Side-chain changes in a minibinder against a ribonuclease P protein

The site posed a mixed chemical problem: exposed phenylalanines and other nonpolar groups lay among many lysines and arginines, so a binder had to cover greasy surface while accommodating positive charge. The target was the protein component of ribonuclease P from the Parcubacteria group, and the starting design was a 72-residue minibinder.

Target sequence: MLPKQYRLTKDRDFKFIFRKGRNCFKGEFGIKFLKNNLDVSRFGFVVSNKIAKKANKRNLIKRRLREIIRKNLSNIEVGLDVMIMARLEIKKLNFFELKEKLERTLWQIRILN

Starting binder sequence: NEEEEEEELDKKELELISPDGKETFIMTRGKAREILKALIEAGDNEGANYLMEAMYKSIPMDTFADIFAEVQ

Predicted complex (target, then binder):
């Protein structure tokens, strides 16, 4: 489980990242990220109904994404607010593929080291 | 079928409030998706952020998430 201190939850933080965030929209994820003034990085996850119609399945995908982040926390840059937006391409991925694709994406943009 | 349902959703009009709150744009859901896609493909980061902030402020998050997922 990803501890609450590493989660984006406030509306103003989401609004700010949508307004000012740097974007990486290639691959299986759209990633928006922005430097924060904290000593931790925080993560938000967006999974559309088009990826999974049932809420429990969308929540399962979000839990899997949070677990991937939790396992990588020691290697993730600090002080970033990061919005991870799943694209339709993730529908066909198993957990291992989801993990590899998210880790690779974060590594390519230097969020994960 | 899902294609017919998506076409009907795309005709739905959205009322998007500009990020500064001073303007309101009326466009169909399909048009909003087309504009967002074009901005992303052009690498227009400021334009894409402007539209995404307007959507976040103006429409349900589930609707915004669906539009984004359909763009790419």
């Amino acid at each position: 489980m990803l501890p609450k201190q590493y989660r984006l939850t406030k509306d103003r933080d989401f609004k700010f990242i949508f307004r000012k965030g740097r974007n990486c929209f290639k691959g299986e994820f759209g990633i928006k990220f922005l430097k924060n003034n904290l000593d931790v990085s925080r993560f938000g996850f967006v999974v559309s109904n088009k990826i999974a119609k049932k809420a429990n399945k969308r929540n399962l995908i979000k839990r899997r994404l949070r677990e991937i982040i939790r396992k990588n926390l020691s290697n993730i840059e600090v002080g970033l607010d990061v919005m991870i937006m799943a694209r339709l391409e993730i529908k066909k991925l198993n957990f291992f593929e989801l993990k590899e694709k998210l880790e690779r994406t974060l590594w390519q943009i230097r969020i994960l080291n | 079928n899902e294609e017919e349902e998506e076409e009907e959703l795309d005709k739905k009009e959205l009322e998007l409030i500009s990020p500064d709150g001073k303007e309101t744009f009326i466009m169909t859901r399909g048009k909003a998706r087309e504009i967002l896609k074009a901005l992303i493909e052009a690498g227009d980061n400021e334009g894409a952020n402007y539209l995404m902030e307007a959507m976040y402020k103006s429409i349900p998050m589930d609707t915004f998430a669906d539009i984004f997922a359909e763009v790419q």

All structures and outcomes described here were computed from predicted models of the interface, and none was measured. Each mutant carried one change in the binder and was compared with the template, the best design up to that point. At the outset, the binder's third helix lay along target residues Asp11 to Phe25, while its fourth reached the target's strands and the loop from Ser48 to Ile51.

Changing isoleucine 40 to leucine, in the second helix, left computed binding about level. Isoleucine had rested on target Phe25, and leucine kept that contact while also reaching target Asn23. Binder Met52 lost its own contact with Phe25, however, so gains and losses may have cancelled. The template was retained.

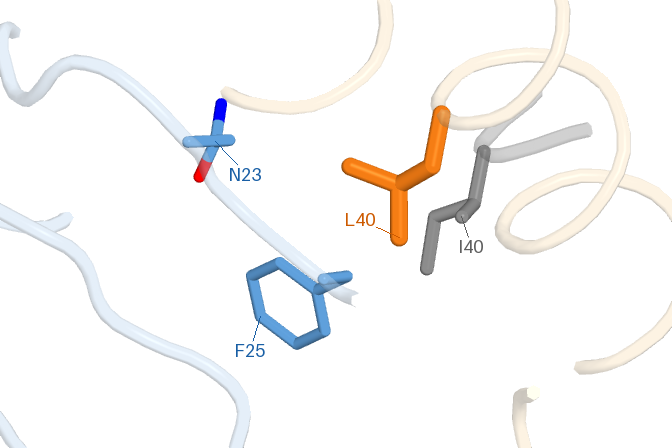
Isoleucine 40 to leucine beside target Asn23 and Phe25, with the old side chain gray, the new one orange and target residues blue. These views use one predicted model apiece and draw its polar contacts as dashes; a bond that most other predictions lack is treated as absent in the text.

The tyrosine 56 to leucine mutant was expected to be a much weaker binder. From the third helix, tyrosine had hydrogen-bonded to target Asp11 and packed against Asp11, Phe14, Lys15 and Phe18. Leucine has neither the ring nor the hydroxyl, but the mutant could not be placed reliably on the target, so the cause remained uncertain.

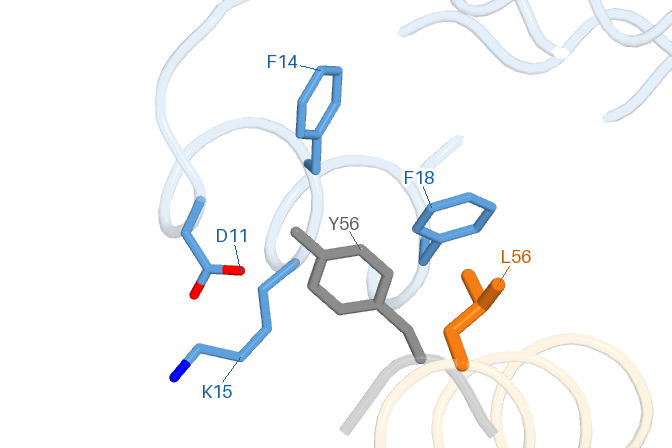
Tyrosine 56 to leucine, with the mutant laid onto the earlier design's pose near target Asp11, Phe14, Lys15 and Phe18.

Tyrosine 56 to serine made little difference to predicted binding. The binder shifted on the target, and serine touched target Phe18 and hydrogen-bonded to target Lys32, while binder Met61 met target Phe14. This rearrangement may have made up for the missing ring. With no net gain, the template kept tyrosine.

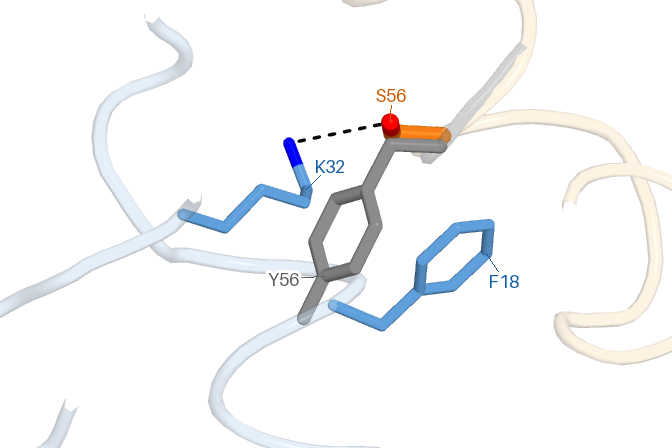
Tyrosine 56 to serine, with the old binder laid onto the new pose near target Phe18 and Lys32.

Computed binding fell sharply when asparagine 49 was changed to valine, and no dependable pose emerged. This third-helix asparagine had hydrogen-bonded to the backbone of target Arg19 and Gly21, and also to target Asn23 and Lys32. An amide can both donate and accept hydrogen bonds, whereas valine's side chain does neither, which probably left these polar groups without a partner.

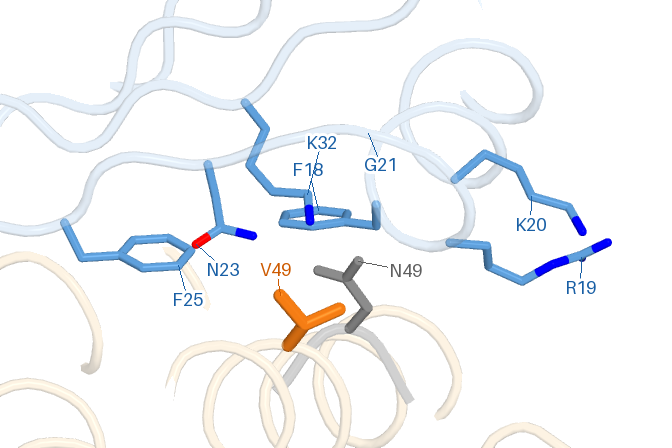
Asparagine 49 to valine among target Phe18, Arg19, Lys20, Gly21, Asn23, Phe25 and Lys32.

Glutamate 70 to glutamine, in the fourth helix, had no clear effect on predicted binding. Glutamate had formed a salt bridge with target Lys50, whereas the neutral amide only grazed Lys50 and target Leu88. Binder Ala69 gained a backbone hydrogen bond with Leu88, a possible compensation. The change was not kept.

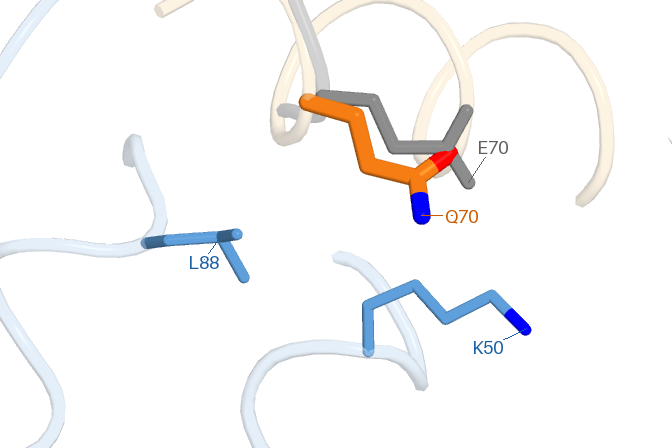
Glutamate 70 to glutamine beside target Lys50 and Leu88.

The glutamate 70 to leucine mutant was likewise expected to bind about as well as the template, which stayed in place. Leucine gave up the salt bridge and made only glancing contact with target Lys50 and Leu88. Since no new hydrogen bond appeared this time, the ion pair seemed to contribute little, as is common near solvent.

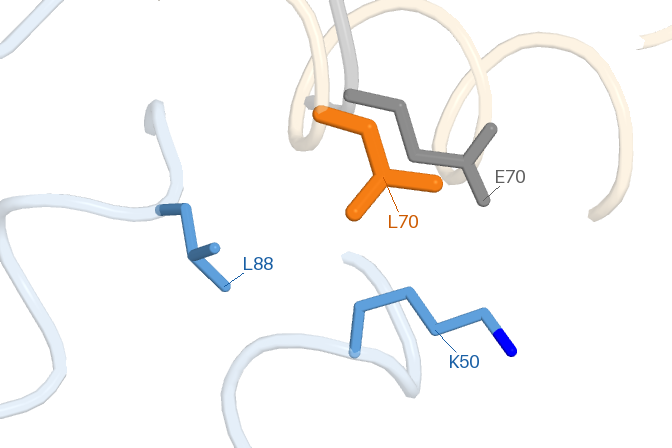
Glutamate 70 to leucine beside target Lys50 and Leu88.

Changing glutamate 70 to arginine reversed the charge, yet computed binding hardly moved. Arginine packed against target Leu88 in place of Lys50, and the backbone hydrogen bond between binder Ala69 and Leu88 reappeared. Its flexibility presumably let it avoid the lysine's like charge. Glutamate remained in the template.

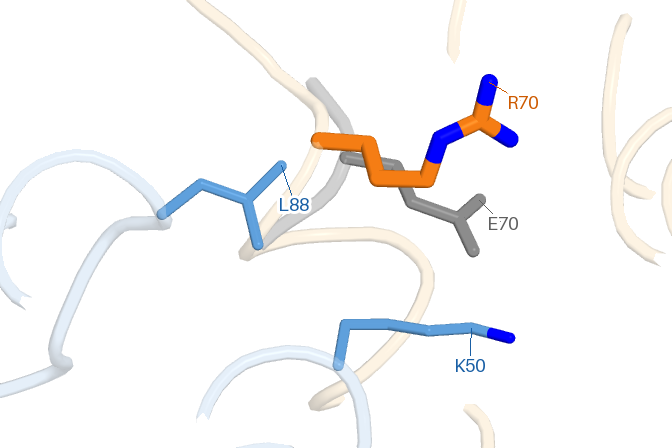
Glutamate 70 to arginine beside target Lys50 and Leu88.

Tyrosine 56 to arginine was predicted to diminish binding, and the mutant's placement was uncertain. Arginine could in principle have paired with target Asp11, but it would also have brought positive charge near target Lys15 and Arg19. Like leucine, it may have been a poor substitute for the ring while too bulky to allow the shift seen with serine.

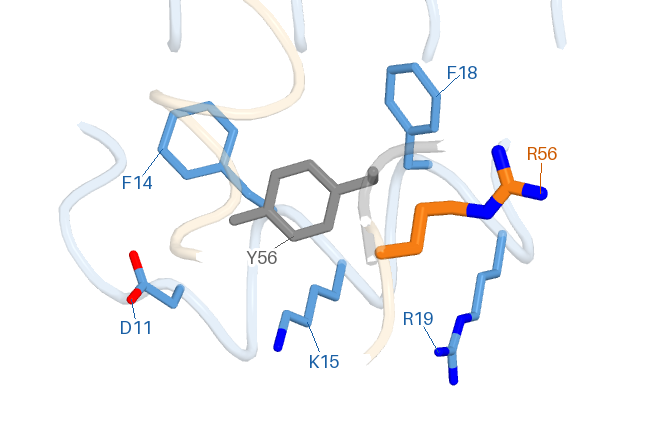
Tyrosine 56 to arginine near target Asp11, Phe14, Lys15, Phe18 and Arg19.

With alanine 48 changed to leucine, computed binding went up. Alanine, in the third helix, had made no consistent contact, whereas leucine reached target Asn23 and Phe25. Binder Asn45 also gained hydrogen bonds to the backbone of target Gly21 and Asn23. The larger side chain probably filled vacant space beside the aromatic ring, and this mutant became the template.

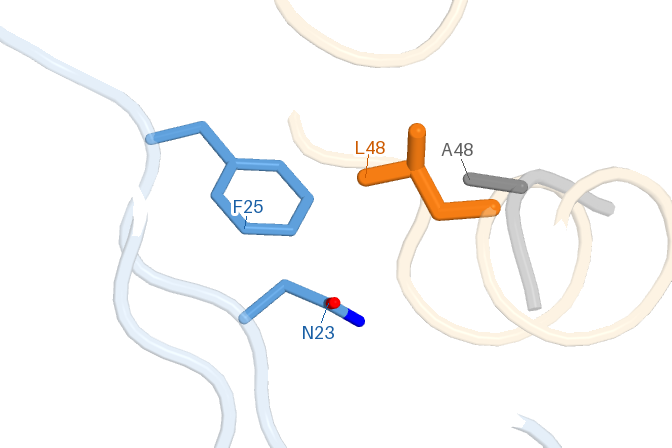
Alanine 48 to leucine beside target Asn23 and Phe25.

Phenylalanine 64 to methionine was predicted to diminish binding severely. In this template the ring projected from the fourth helix onto target Phe18, and the mutant had no trustworthy pose. Methionine is also large and nonpolar, so the loss of that contact alone did not readily explain the size of the drop.

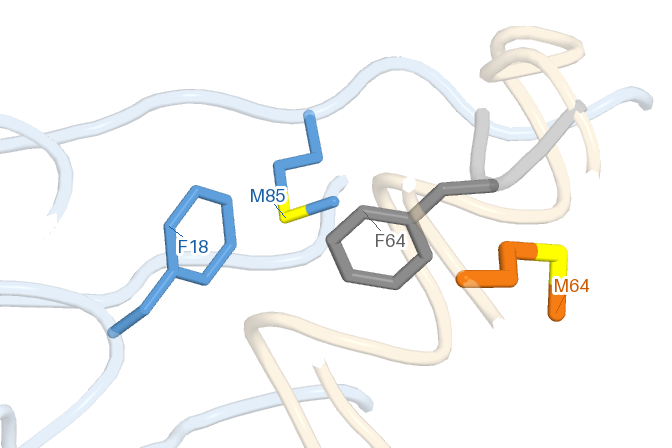
Phenylalanine 64 to methionine, with the mutant laid onto the earlier design's pose near target Phe18 and Met85.

A far weaker binder was also expected from phenylalanine 64 to valine, again without a reliable pose. Valine was probably too short to reach target Phe18, and its branching near the backbone is poorly suited to a helix. Phenylalanine was retained.

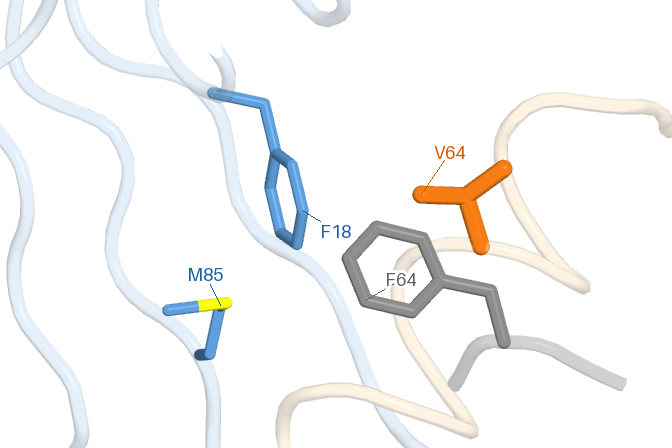
Phenylalanine 64 to valine near target Phe18 and Met85.

Aspartate 66 to serine, in the fourth helix, was predicted to boost binding. Aspartate had hydrogen-bonded to target Ser48 and the backbone of target Asn49, while serine kept only the packing against target Lys50. The contacts did not explain the gain, although a small neutral group may have been less costly to strip of water than a carboxylate. The change was carried forward with Leu48.

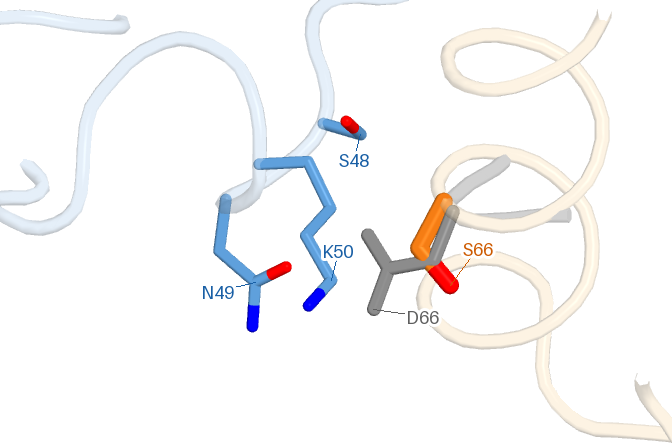
Aspartate 66 to serine beside target Ser48, Asn49 and Lys50.

Computed binding went down when glutamate 70 was changed to aspartate. The salt bridge with target Lys50 survived, but binder Ala69 lost its backbone hydrogen bond with target Leu88, and binder Phe64 lost contact with target Met85. Holding the lysine with a shorter side chain may have displaced the helix, and aspartate also favors helices less than the other residues tried here. The change was dropped.

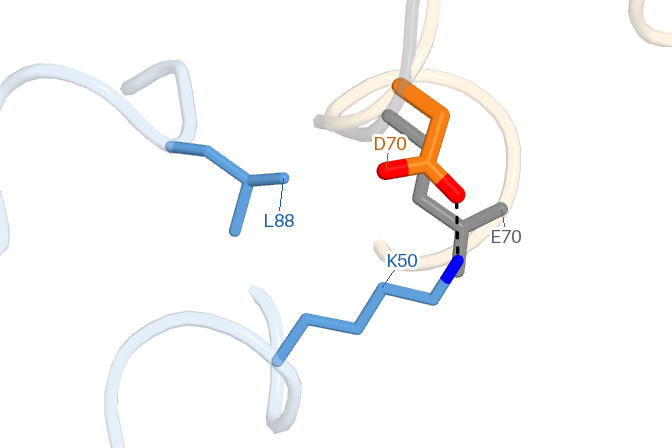
Glutamate 70 to aspartate beside target Lys50 and Leu88.

Phenylalanine 64 to methionine, repeated on the template containing Ser66, left predicted binding essentially unchanged. The ring had touched target Phe18 and Met85, and methionine kept only Phe18, which binder Met61 now also reached. The contrast with the earlier result suggested that tolerance here depended on the rest of the interface. Phenylalanine stayed.

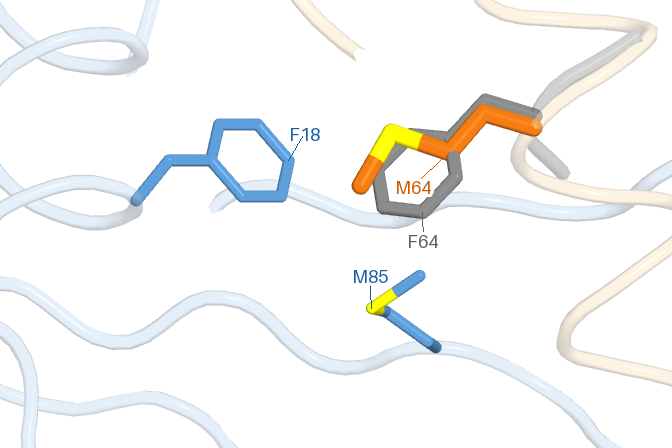
Phenylalanine 64 to methionine in the Ser66 template, beside target Phe18 and Met85.

Alanine 69 to isoleucine lowered computed binding steeply. Alanine, late in the fourth helix, had packed against target Ile51 and Leu88 and formed a backbone hydrogen bond with Leu88. Isoleucine additionally touched target Lys50 and Arg87, but that hydrogen bond disappeared, as did the contact of binder Phe68 with Arg87. The extra bulk probably held the two backbones apart.

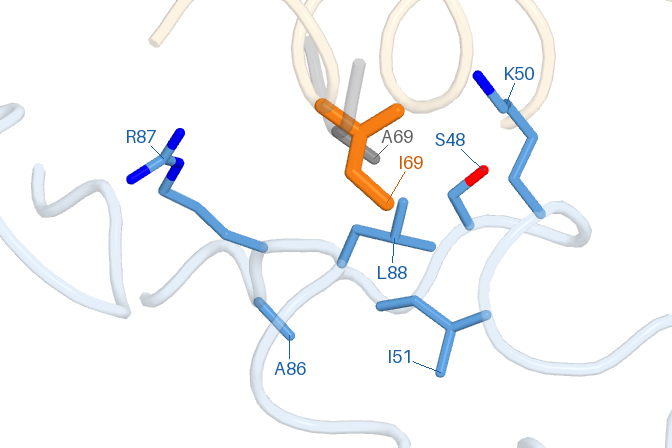
Alanine 69 to isoleucine among target Ser48, Lys50, Ile51, Ala86, Arg87 and Leu88.

The glutamate 53 to tyrosine mutant was expected to be a stronger binder. Glutamate, in the third helix, had lain against target Phe18 and Arg19 without forming a salt bridge. Tyrosine kept both contacts and added target Lys15. An aromatic ring plausibly suited this patch because it can cover both a phenyl group and the long stems of basic side chains. The mutant became the template.

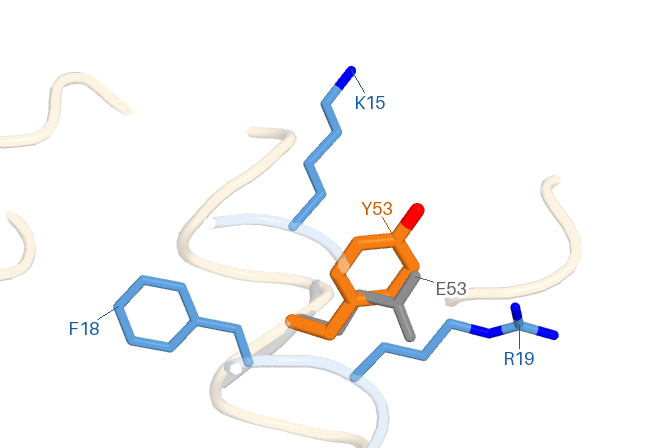
Glutamate 53 to tyrosine beside target Lys15, Phe18 and Arg19.

Glutamate 6 to glutamine, in the first helix, raised computed binding. In the template, glutamate only brushed target Lys50, whereas glutamine hydrogen-bonded to it. A close approach between binder Arg29 and the same lysine also disappeared. The new bond and the relief of like-charge repulsion may both have helped, and the change was adopted.

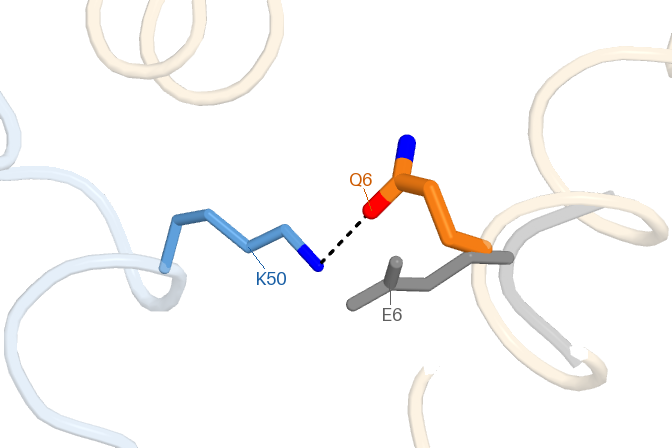
Glutamate 6 to glutamine beside target Lys50.

Changing aspartate 62 to glycine left predicted binding about the same. Aspartate, in the fourth helix, had hydrogen-bonded to the side chain and backbone of target Asn49, while glycine made no lasting contact. Those bonds apparently added little net benefit, perhaps because water could replace them. The template kept aspartate.

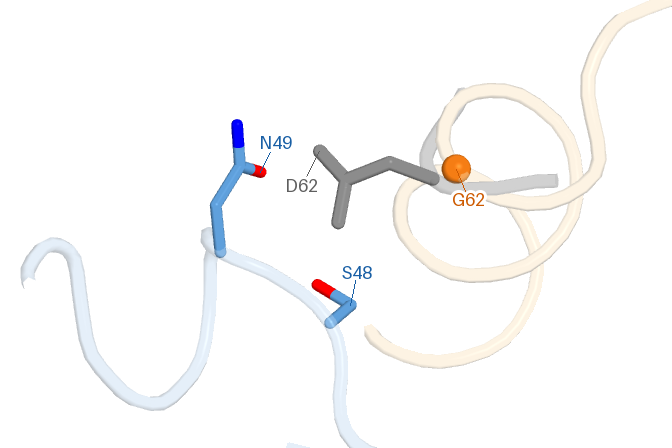
Aspartate 62 to glycine beside target Ser48 and Asn49.

The best design overall combined four changes: alanine 48 to leucine, aspartate 66 to serine, glutamate 53 to tyrosine and glutamate 6 to glutamine. It was expected to be a much stronger binder than the starting design. Its interface was modelled with confidence, and binder Ser66 now hydrogen-bonded to target Asn49.

Final binder sequence: NEEEEQEELDKKELELISPDGKETFIMTRGKAREILKALIEAGDNEGLNYLMYAMYKSIPMDTFASIFAEVQ

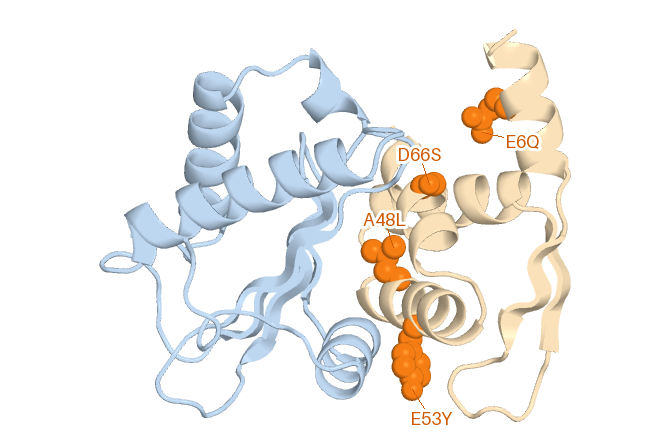
The whole final complex, with the target pale blue, the binder pale orange and the side chains that differ from the start as orange spheres.

Taken together, the predictions favored broad nonpolar coverage of target Phe18 and Phe25. Binder Tyr53 and Tyr56 covered the helix bearing Phe18, Leu48 joined Ile40, Met52 and Phe68 around Phe25, and Phe64 spanned target Phe18 and Met85. Phenylalanine was the most dependable choice at binder position 64, where valine fared badly and methionine was tolerated in only one template. At position 56, serine was tolerated with a shifted pose, but leucine and arginine were disfavored.

The predictions also favored a hydrogen-bonding asparagine over valine at binder position 49, and a small residue at position 69, where the backbone met target Leu88. Despite the target's positive charge, neutral glutamine at binder position 6 and serine at position 66 were preferred to the original acids. Position 70 accepted varied side chains, though aspartate was best avoided, and position 62 was indifferent to losing its side chain.